The starting design was a helical minibinder of 93 residues directed against IscR, an HTH-type transcriptional regulator from Alphaproteobacteria. All structures and outcomes described here were computed predictions, not laboratory measurements.

Target sequence: MKLSAKGRTAVTAVADLATQTALCGPGSRVRLNEIAERQGLSQSFLEQVFADLRRAGLVDSKRGPTGGYALTRAASDMAVSDIIAAVEEEVRAHGCRPDAALGCTGRTAKCLTHSLWGALEDHIGGFLSAVTVQMVVDGDLPKTKVPS

Starting design: MSPRQFRRRKRETRRYIRDLKKRVREGTVTDEETKAALKALVNLLMQLASEEKHRRRLREIKREVKALGEERPPTVEEFIRILEKLEEVLDQL

Computed backbone of the complex, before any changes:
């Protein structure tokens, strides 16, 4: 899982959009310049992010004076992992390929810590798949502790 | 966030709270819509708060919001009381 600035920006922007829907009603639409101003984000960067989100079917847009963006499904039905997948091209904790016959160094053995990074990726992916946009809007994120 | 952006967001949020109180009193918003808006407002104020005393107060209000309607439908006065608590915190930010 790659947590780039683009992925973090996408989650923030979608959470902002969902918050405005909760405040203003299910038919409301939000313009990107409004999200940019509230969240301190670049509008040009948001345009790139929202192009990806729209291509993935997570948001739609309407033109005109009453236009803007809306979610295509309820915030409770949209996982954070869906958003990250929509804007990120590759997801790796490090450079190792999971399907390679050789390790991450191109040698005949996997690196010493290969299974550790795989386990971390699984935990991160599981958490982000379990967190919905609605949980972010409500500020009710799960407090998950790894058993020792 | 710049001081100018912060003041604008406070002003806009205060206006929203006043309008929501009016809608609650007039019955032009449902209980479920009001509770959803209260949850979102607590989270918005939490993002604006920098001092722990305000964050603690907001966590108390959040628990009150979660408890609304659990045993019986909320009253208009219960909604208004929570909105007034949110206004009070907002004014202290």
């Amino acid at each position: 899982m790659k947590l780039s600035a683009k992925g973090r920006t996408a989650v923030t922007a979608v959470a902002d959009l969902a918050t405005q829907t909760a405040l203003c009603g299910p038919g409301s639409r939000v313009r990107l310049n409004e999200i940019a101003e509230r969240q301190g984000l670049s509008q040009s960067f948001l345009e790139q992010v929202f192009a990806d989100l729209r291509r993935a079917g997570l948001v739609d847009s309407k033109r005109g004076p009453t236009g803007g963006y809306a979610l295509t499904r309820a915030a409770s039905d949209m996982a954070v992992s869906d958003i990250i997948a929509a804007v990120e091209e590759e997801v790796r904790a490090h450079g190792c390929r999971p399907d390679a016959a050789l390790g991450c160094t191109g040698r005949t053995a996997k690196c010493l810590t290969h299974s550790l990074w795989g386990a971390l990726e699984d935990h991160i992916g599981g958490f982000l798949s379990a967190v919905t946009v609605q949980m972010v809007v409500d500020g009710d994120l799960p407090k998950t502790k790894v058993p020792s | 966030m710049s001081p100018r952006q912060f003041r604008r967001r406070k002003r806009e949020t205060r206006r929203y709270i006043r309008d929501l109180k009016k809608r609650v009193r007039e019955g032009t918003v449902t209980d479920e819509e009001t509770k959803a808006a209260l949850k979102a407002l607590v989270n918005l104020l939490m993002q604006l708060a920098s001092e722990e005393k305000h964050r603690r107060r907001l966590r108390e209000i959040k628990r009150e919001v979660k408890a609304l309607g659990e045993e019986r439908p909320p009253t208009v006065e219960e909604f208004i009381r929570i909105l007034e608590k949110l206004e009070e915190v907002l004014d202290q930010l």

The binder met the target with three helices. On helix 1, Arg8 and Arg9 reached target Glu37 and Arg38. Binder Tyr16, farther along that helix, joined Ala40 and Leu41 of helix 2 around target Leu23. Binder Lys39 and Asn43 on helix 2, with Lys62 and Lys66 on helix 3, engaged the target stretch from Val136 to Asp140. Each variant was built on, and compared with, the best design so far, called the incumbent.

## Variant 1: Lys39Phe

Binder Lys39 rested against target Asp138. The predicted affinity of the Lys39Phe variant came out behind that of the incumbent. No reliable bound arrangement emerged, but an aromatic ring is plausibly a poorer neighbour for a carboxylate than a flexible, positively charged lysine.

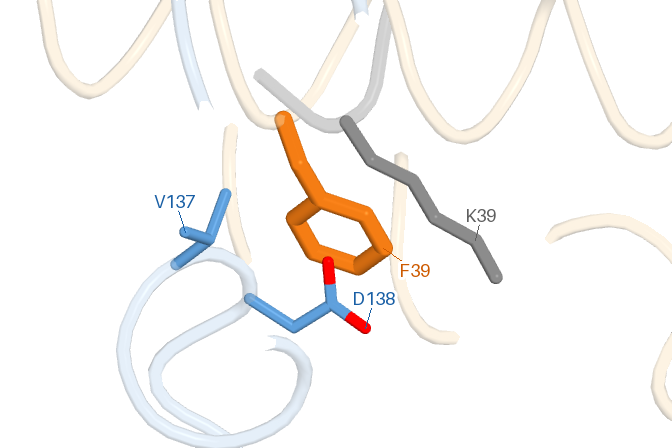
Lys39Phe beside target Val137 and Asp138, with the old side chain gray, the new one orange and target residues blue. Only one of the repeated predictions is pictured each time, with dashes for its possible hydrogen bonds; the discussion ignores those that don't recur across predictions.

## Variant 2: Leu44Asp

Leu44, on binder helix 2, only grazed target Leu23. The main point about Leu44Asp was that it weakened the modelled interaction. The binder could not be placed with confidence, perhaps because a charge at this hydrophobic position disturbed either the helical bundle or the edge of the interface.

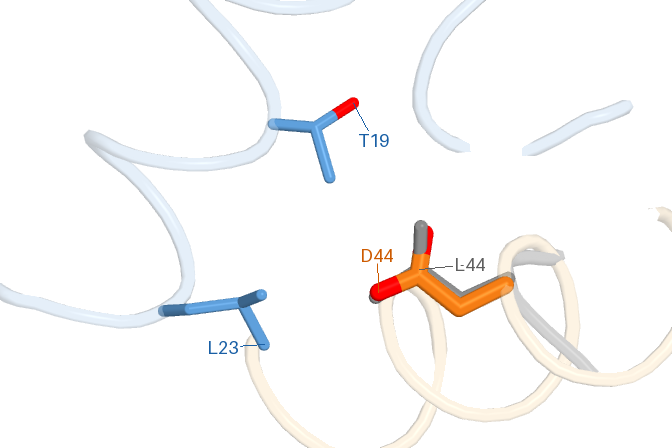
Leu44Asp, laid onto the earlier design's pose, with target Thr19 and Leu23.

## Variant 3: Lys62His

Binder Lys62 hydrogen-bonded to the backbone of target Asp138 and Gly139 and formed a salt bridge with Asp140. Following Lys62His, predicted binding was essentially unaltered, and the incumbent stayed. Histidine kept only the bond to Asp138, and binder Tyr16 lost its bond to the backbone of target Leu23. The salt bridge may have been dispensable because binder Lys66 also paired with Asp140.

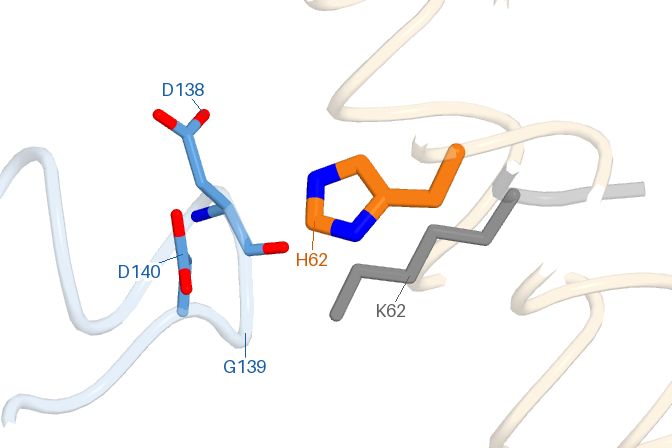
Lys62His with target Asp138, Gly139 and Asp140.

## Variant 4: Arg9Asp

Binder Arg9 donated a hydrogen bond to the backbone of target Arg38. Set against the incumbent, Arg9Asp came out about even in computed affinity and was not kept. Aspartate made no lasting target contact, while binder Asn43 gained one with target Asp138. The arginine's bond apparently counted for little in this background.

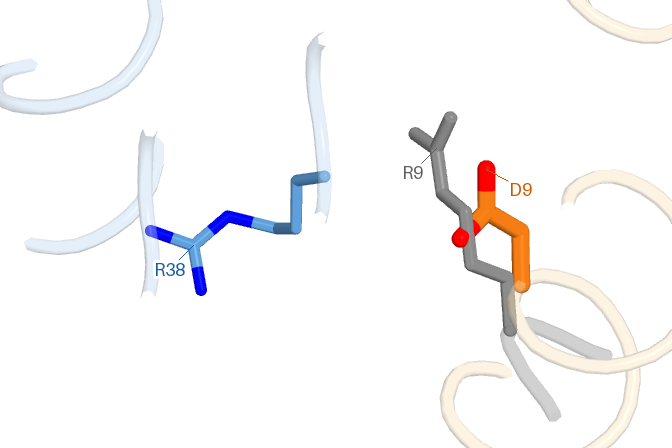
Arg9Asp with target Arg38.

## Variant 5: Lys39Tyr

Lys39Tyr put a hydroxyl-bearing ring in place of the binder lysine that lay against target Asp138. Its predicted effect was to weaken the interaction, and the bound geometry was uncertain. As with phenylalanine, the likely cost was exchanging a flexible cation for a rigid ring beside an acidic residue.

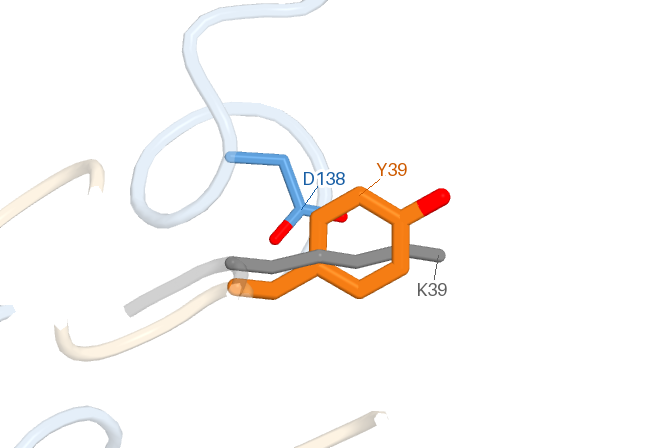
Lys39Tyr with target Asp138.

## Variant 6: Arg8Ala

Arg8, on binder helix 1, formed a salt bridge with target Glu37. After Arg8Ala, modelled binding was much the same, and the starting design remained the incumbent. Alanine had no persistent contact with the target. The salt bridge therefore seemed to add little, as is common for ion pairs that compete with water.

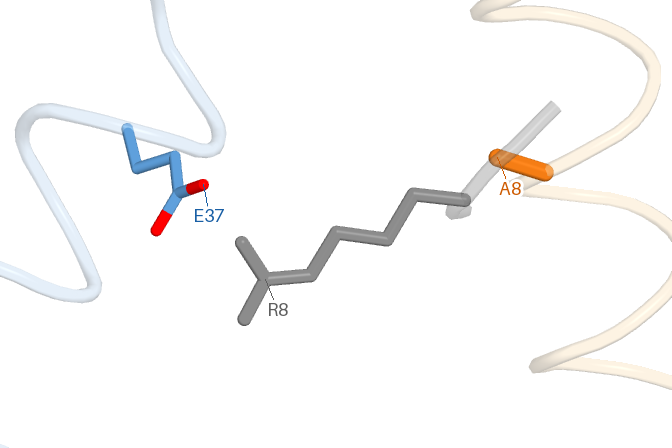
Arg8Ala with target Glu37.

## Variant 7: Arg8Leu

Arg8Leu replaced the same partner of target Glu37 with a branched hydrophobic side chain. The variant's predicted affinity came out far ahead, and it became the incumbent.

Leu8 lay against target Glu37 and Arg38. Binder Arg9 gained a hydrogen bond to target Gln39, and binder Glu12 gained packing and a salt bridge with target Arg38, although binder Tyr16 lost its bond to the backbone of target Leu23. Since alanine had made no difference, the benefit probably came from adding leucine rather than removing arginine. Leucine can cover the aliphatic stems of the two charged residues, which may have seated helix 1 better.

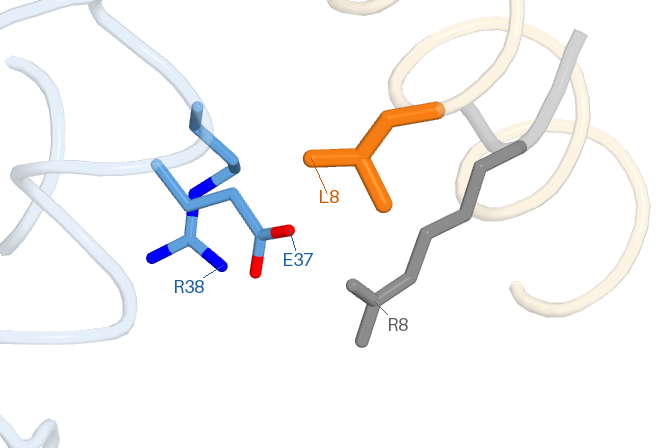
Arg8Leu with target Glu37 and Arg38.

## Variant 8: Lys22Arg/Glu33Gln

Lys22 on binder helix 1 had no stable target contact, and Glu33 on helix 2 only brushed target Ala22 and Pro26. The key result for Lys22Arg/Glu33Gln was a stronger computed interaction, and both edits were carried forward. Arg22 still lacked a stable contact and Gln33 brushed the same two residues, so the contacts did not explain the gain. This variant alone could not assign it to either edit.

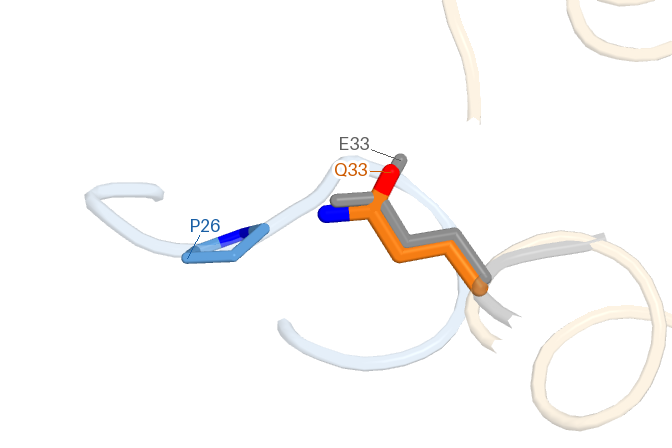
Glu33Gln with target Pro26.

## Variant 9: Phe79Lys

Phe79 sat on binder helix 4 without engaging the target. Following Phe79Lys, predicted binding was about the same, and the edit was left out. Lysine did not engage the target either, consistent with a position outside the interface. Whether the fold would be as stable without the phenylalanine was a separate question.

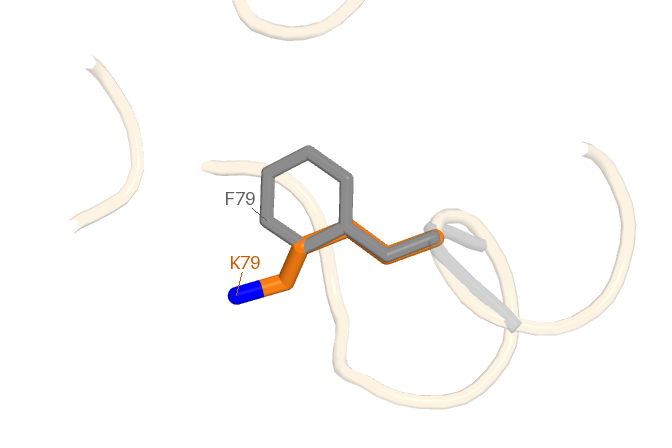
Phe79Lys, with no target residue close enough to be drawn.

## Variant 10: Leu41Met

Leu41, on binder helix 2, packed against target Leu23. In expected affinity, Leu41Met came out level with the incumbent and did not replace it. Methionine kept the contact. Elsewhere in the binder, Leu44 gained packing against Leu23, Ala37 lost it, and Lys62 lost its bond to the backbone of target Gly139. One sizeable aliphatic side chain apparently served as well as the other.

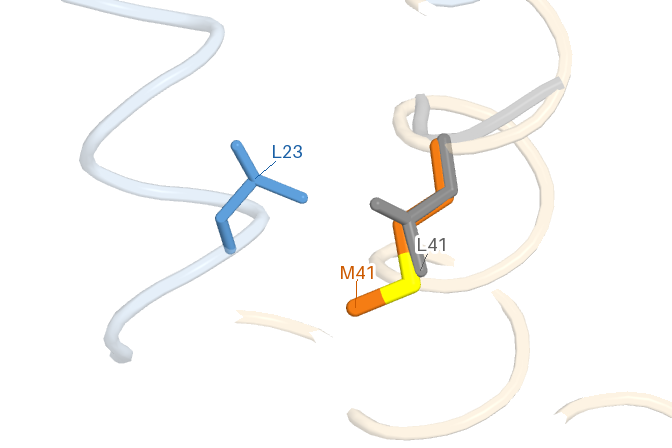
Leu41Met with target Leu23.

## Variant 11: Tyr16His

In the incumbent, binder Tyr16 hydrogen-bonded to target Gln20 and leaned on target Leu23. What mattered about Tyr16His was that it strengthened the predicted interaction, making this variant the incumbent. Histidine made the same two contacts, so they offered no clear explanation. Its smaller ring may have fitted more comfortably between the polar and hydrophobic partners.

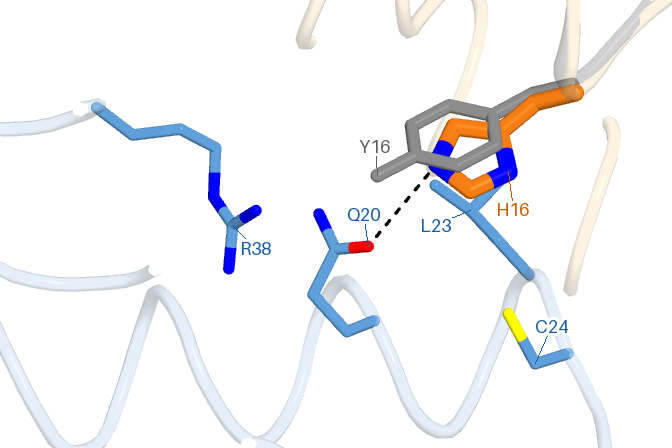
Tyr16His with target Gln20, Leu23, Cys24 and Arg38.

## Variant 12: Gln33Glu

Binder Gln33 lightly touched target Ala22 and Pro26, and Gln33Glu restored the starting residue. After this edit, computed binding was essentially unchanged, and the incumbent kept glutamine. Glutamate just reached Pro26. Charge here seemed unimportant, which pointed indirectly to Lys22Arg as the source of the gain in variant 8, although the background now included His16.

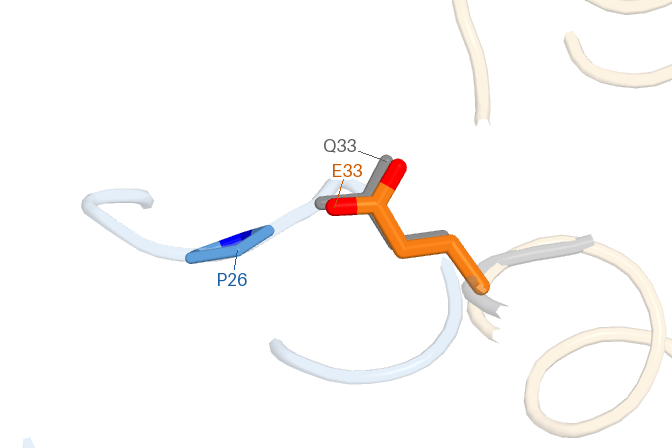
Gln33Glu with target Pro26.

## Variant 13: Ala37Phe/Leu41Val

Ala37 and Leu41, a turn apart on binder helix 2, both contacted target Leu23. Ala37Phe/Leu41Val enlarged the first and shortened the second. Its predicted affinity fell far behind that of the incumbent.

Phe37 still packed against Leu23, but Val41 hardly reached it. Binder Ala40 lost its contact with Leu23, and binder His16 its hydrogen bond to target Gln20. The ring may have propped the surfaces apart, or valine may have left a gap; the two effects were not separated.

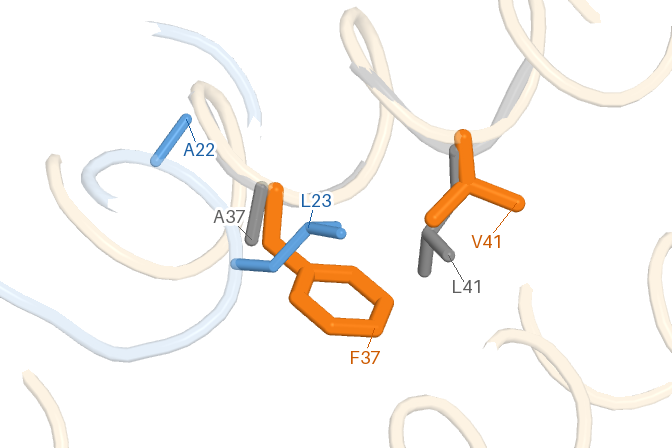
Ala37Phe/Leu41Val with target Ala22 and Leu23.

## Variant 14: Leu8His/Ala40Lys

Binder Leu8 covered target Glu37 and Arg38, while binder Ala40 sat against target Leu23. The upshot of Leu8His/Ala40Lys was a greatly weakened interaction in the prediction. No dependable placement of the binder was obtained. Histidine may have given up leucine's hydrophobic packing, and lysine may have forced bulk and charge into a tight nonpolar site, but neither edit was tested alone.

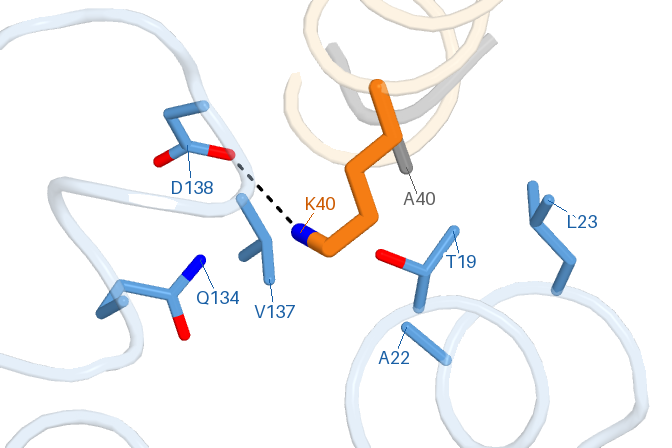
Ala40Lys with target Thr19, Ala22, Leu23, Gln134, Val137 and Asp138.

## Variant 15: Arg9Asp/Gln33Thr

Binder Arg9 now hydrogen-bonded to target Gln39 as well as to the Arg38 backbone, and binder Gln33 skimmed target Ala22 and Pro26. Following Arg9Asp/Gln33Thr, modelled binding was reduced.

Asp9 held neither bond, and binder Leu8 lost its packing against target Glu37 and Arg38. Meanwhile, Thr33 settled against Pro26 and binder Arg23 gained a bond to the backbone of target Cys24. Arg9Asp had been neutral in the starting design, so the arginine may have mattered only once Leu8 was present. A cost from threonine could not be excluded.

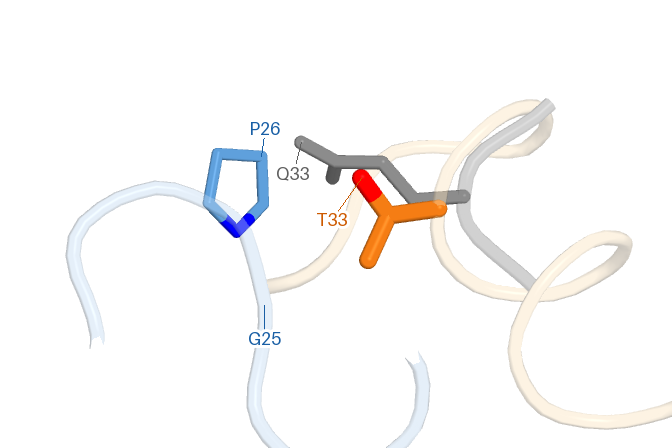
Gln33Thr with target Gly25 and Pro26.

## Variant 16: Arg4Lys

Arg4, near the beginning of binder helix 1, formed a salt bridge with target Glu37. The computed affinity of Arg4Lys came out about even with the incumbent's, and arginine was retained. Lysine preserved the charge but made no steady contact. As with Arg8Ala, an ion pair with Glu37 appeared to be expendable.

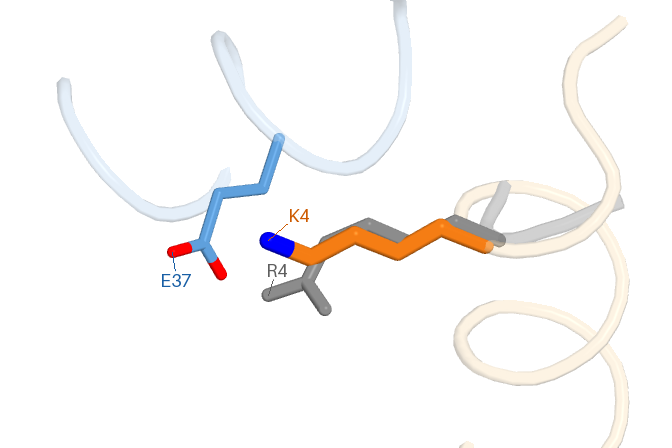
Arg4Lys with target Glu37.

## Variant 17: Glu12Trp/Asn43Trp

Binder Glu12 packed against target Arg38 and formed a salt bridge with it. Binder Asn43 hydrogen-bonded to the backbone of target Val136 and Val137 and touched Asp138. The central result for Glu12Trp/Asn43Trp was a much weaker predicted interaction.

Trp12 contacted target Gln20, Leu23 and Arg38 but could not form the salt bridge. Trp43 lay against Val136 and Val137 and kept only the backbone bond to Val136. Binder Leu8, His16 and Lys39 lost their contacts with target Arg38, Gln20 and Asp138, respectively. One or both large rings probably displaced well-matched interactions worth more than the added surface.

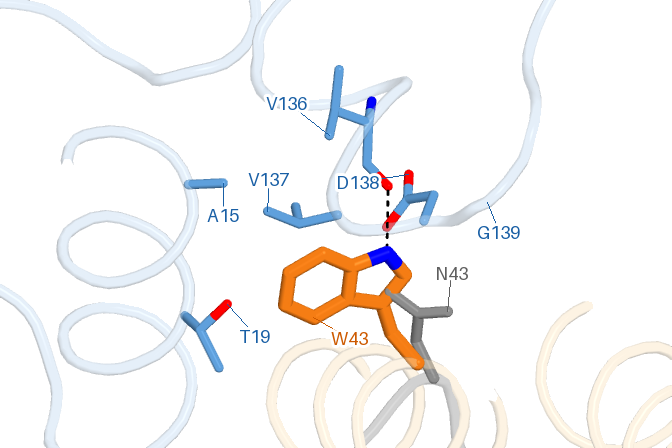
Asn43Trp with target Ala15, Thr19 and Val136 through Gly139.

## The final design

The best design overall carried Arg8Leu/Tyr16His/Lys22Arg/Glu33Gln. Its predicted binding was far better than that of the starting design, and its interface was modelled with confidence.

Final sequence: MSPRQFRLRKRETRRHIRDLKRRVREGTVTDEQTKAALKALVNLLMQLASEEKHRRRLREIKREVKALGEERPPTVEEFIRILEKLEEVLDQL

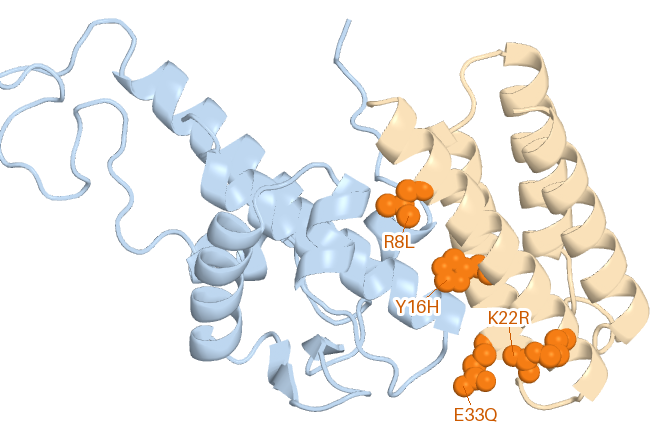
The whole final complex, with the target pale blue, the binder pale orange and side chains that differ from the start as orange spheres.

The predictions favored a binder that engaged three patches of IscR. At target Glu37 to Gln39, they favored leucine at binder position 8, whose hydrophobic packing appeared more valuable than a salt bridge to Glu37. It was accompanied by an acidic Glu12 paired with target Arg38 and by hydrogen bonds from binder Gln5 and Arg9.

Around target Leu23, they favored a close-fitting nonpolar surface: small Ala37 and Ala40, leucine or methionine at position 41, and Leu44, which in the final design rested on target Thr19. Histidine was preferred to tyrosine at binder position 16, bridging target Gln20 and Leu23. Binder Arg22 may also have helped, without a steady contact.

Along target Val136 to Asp140, the favored design used the compact amide of Asn43 to bond to the backbone and lysines at positions 39, 62 and 66 to face the aspartates, with histidine tolerated at 62.

The predictions argued against aromatic rings at binder position 39 and aspartate at 44. On the evidence of paired edits only, they also disfavored added bulk at 37 with a shorter residue at 41, histidine at 8 with lysine at 40, aspartate at 9 with threonine at 33, and tryptophans at 12 and 43.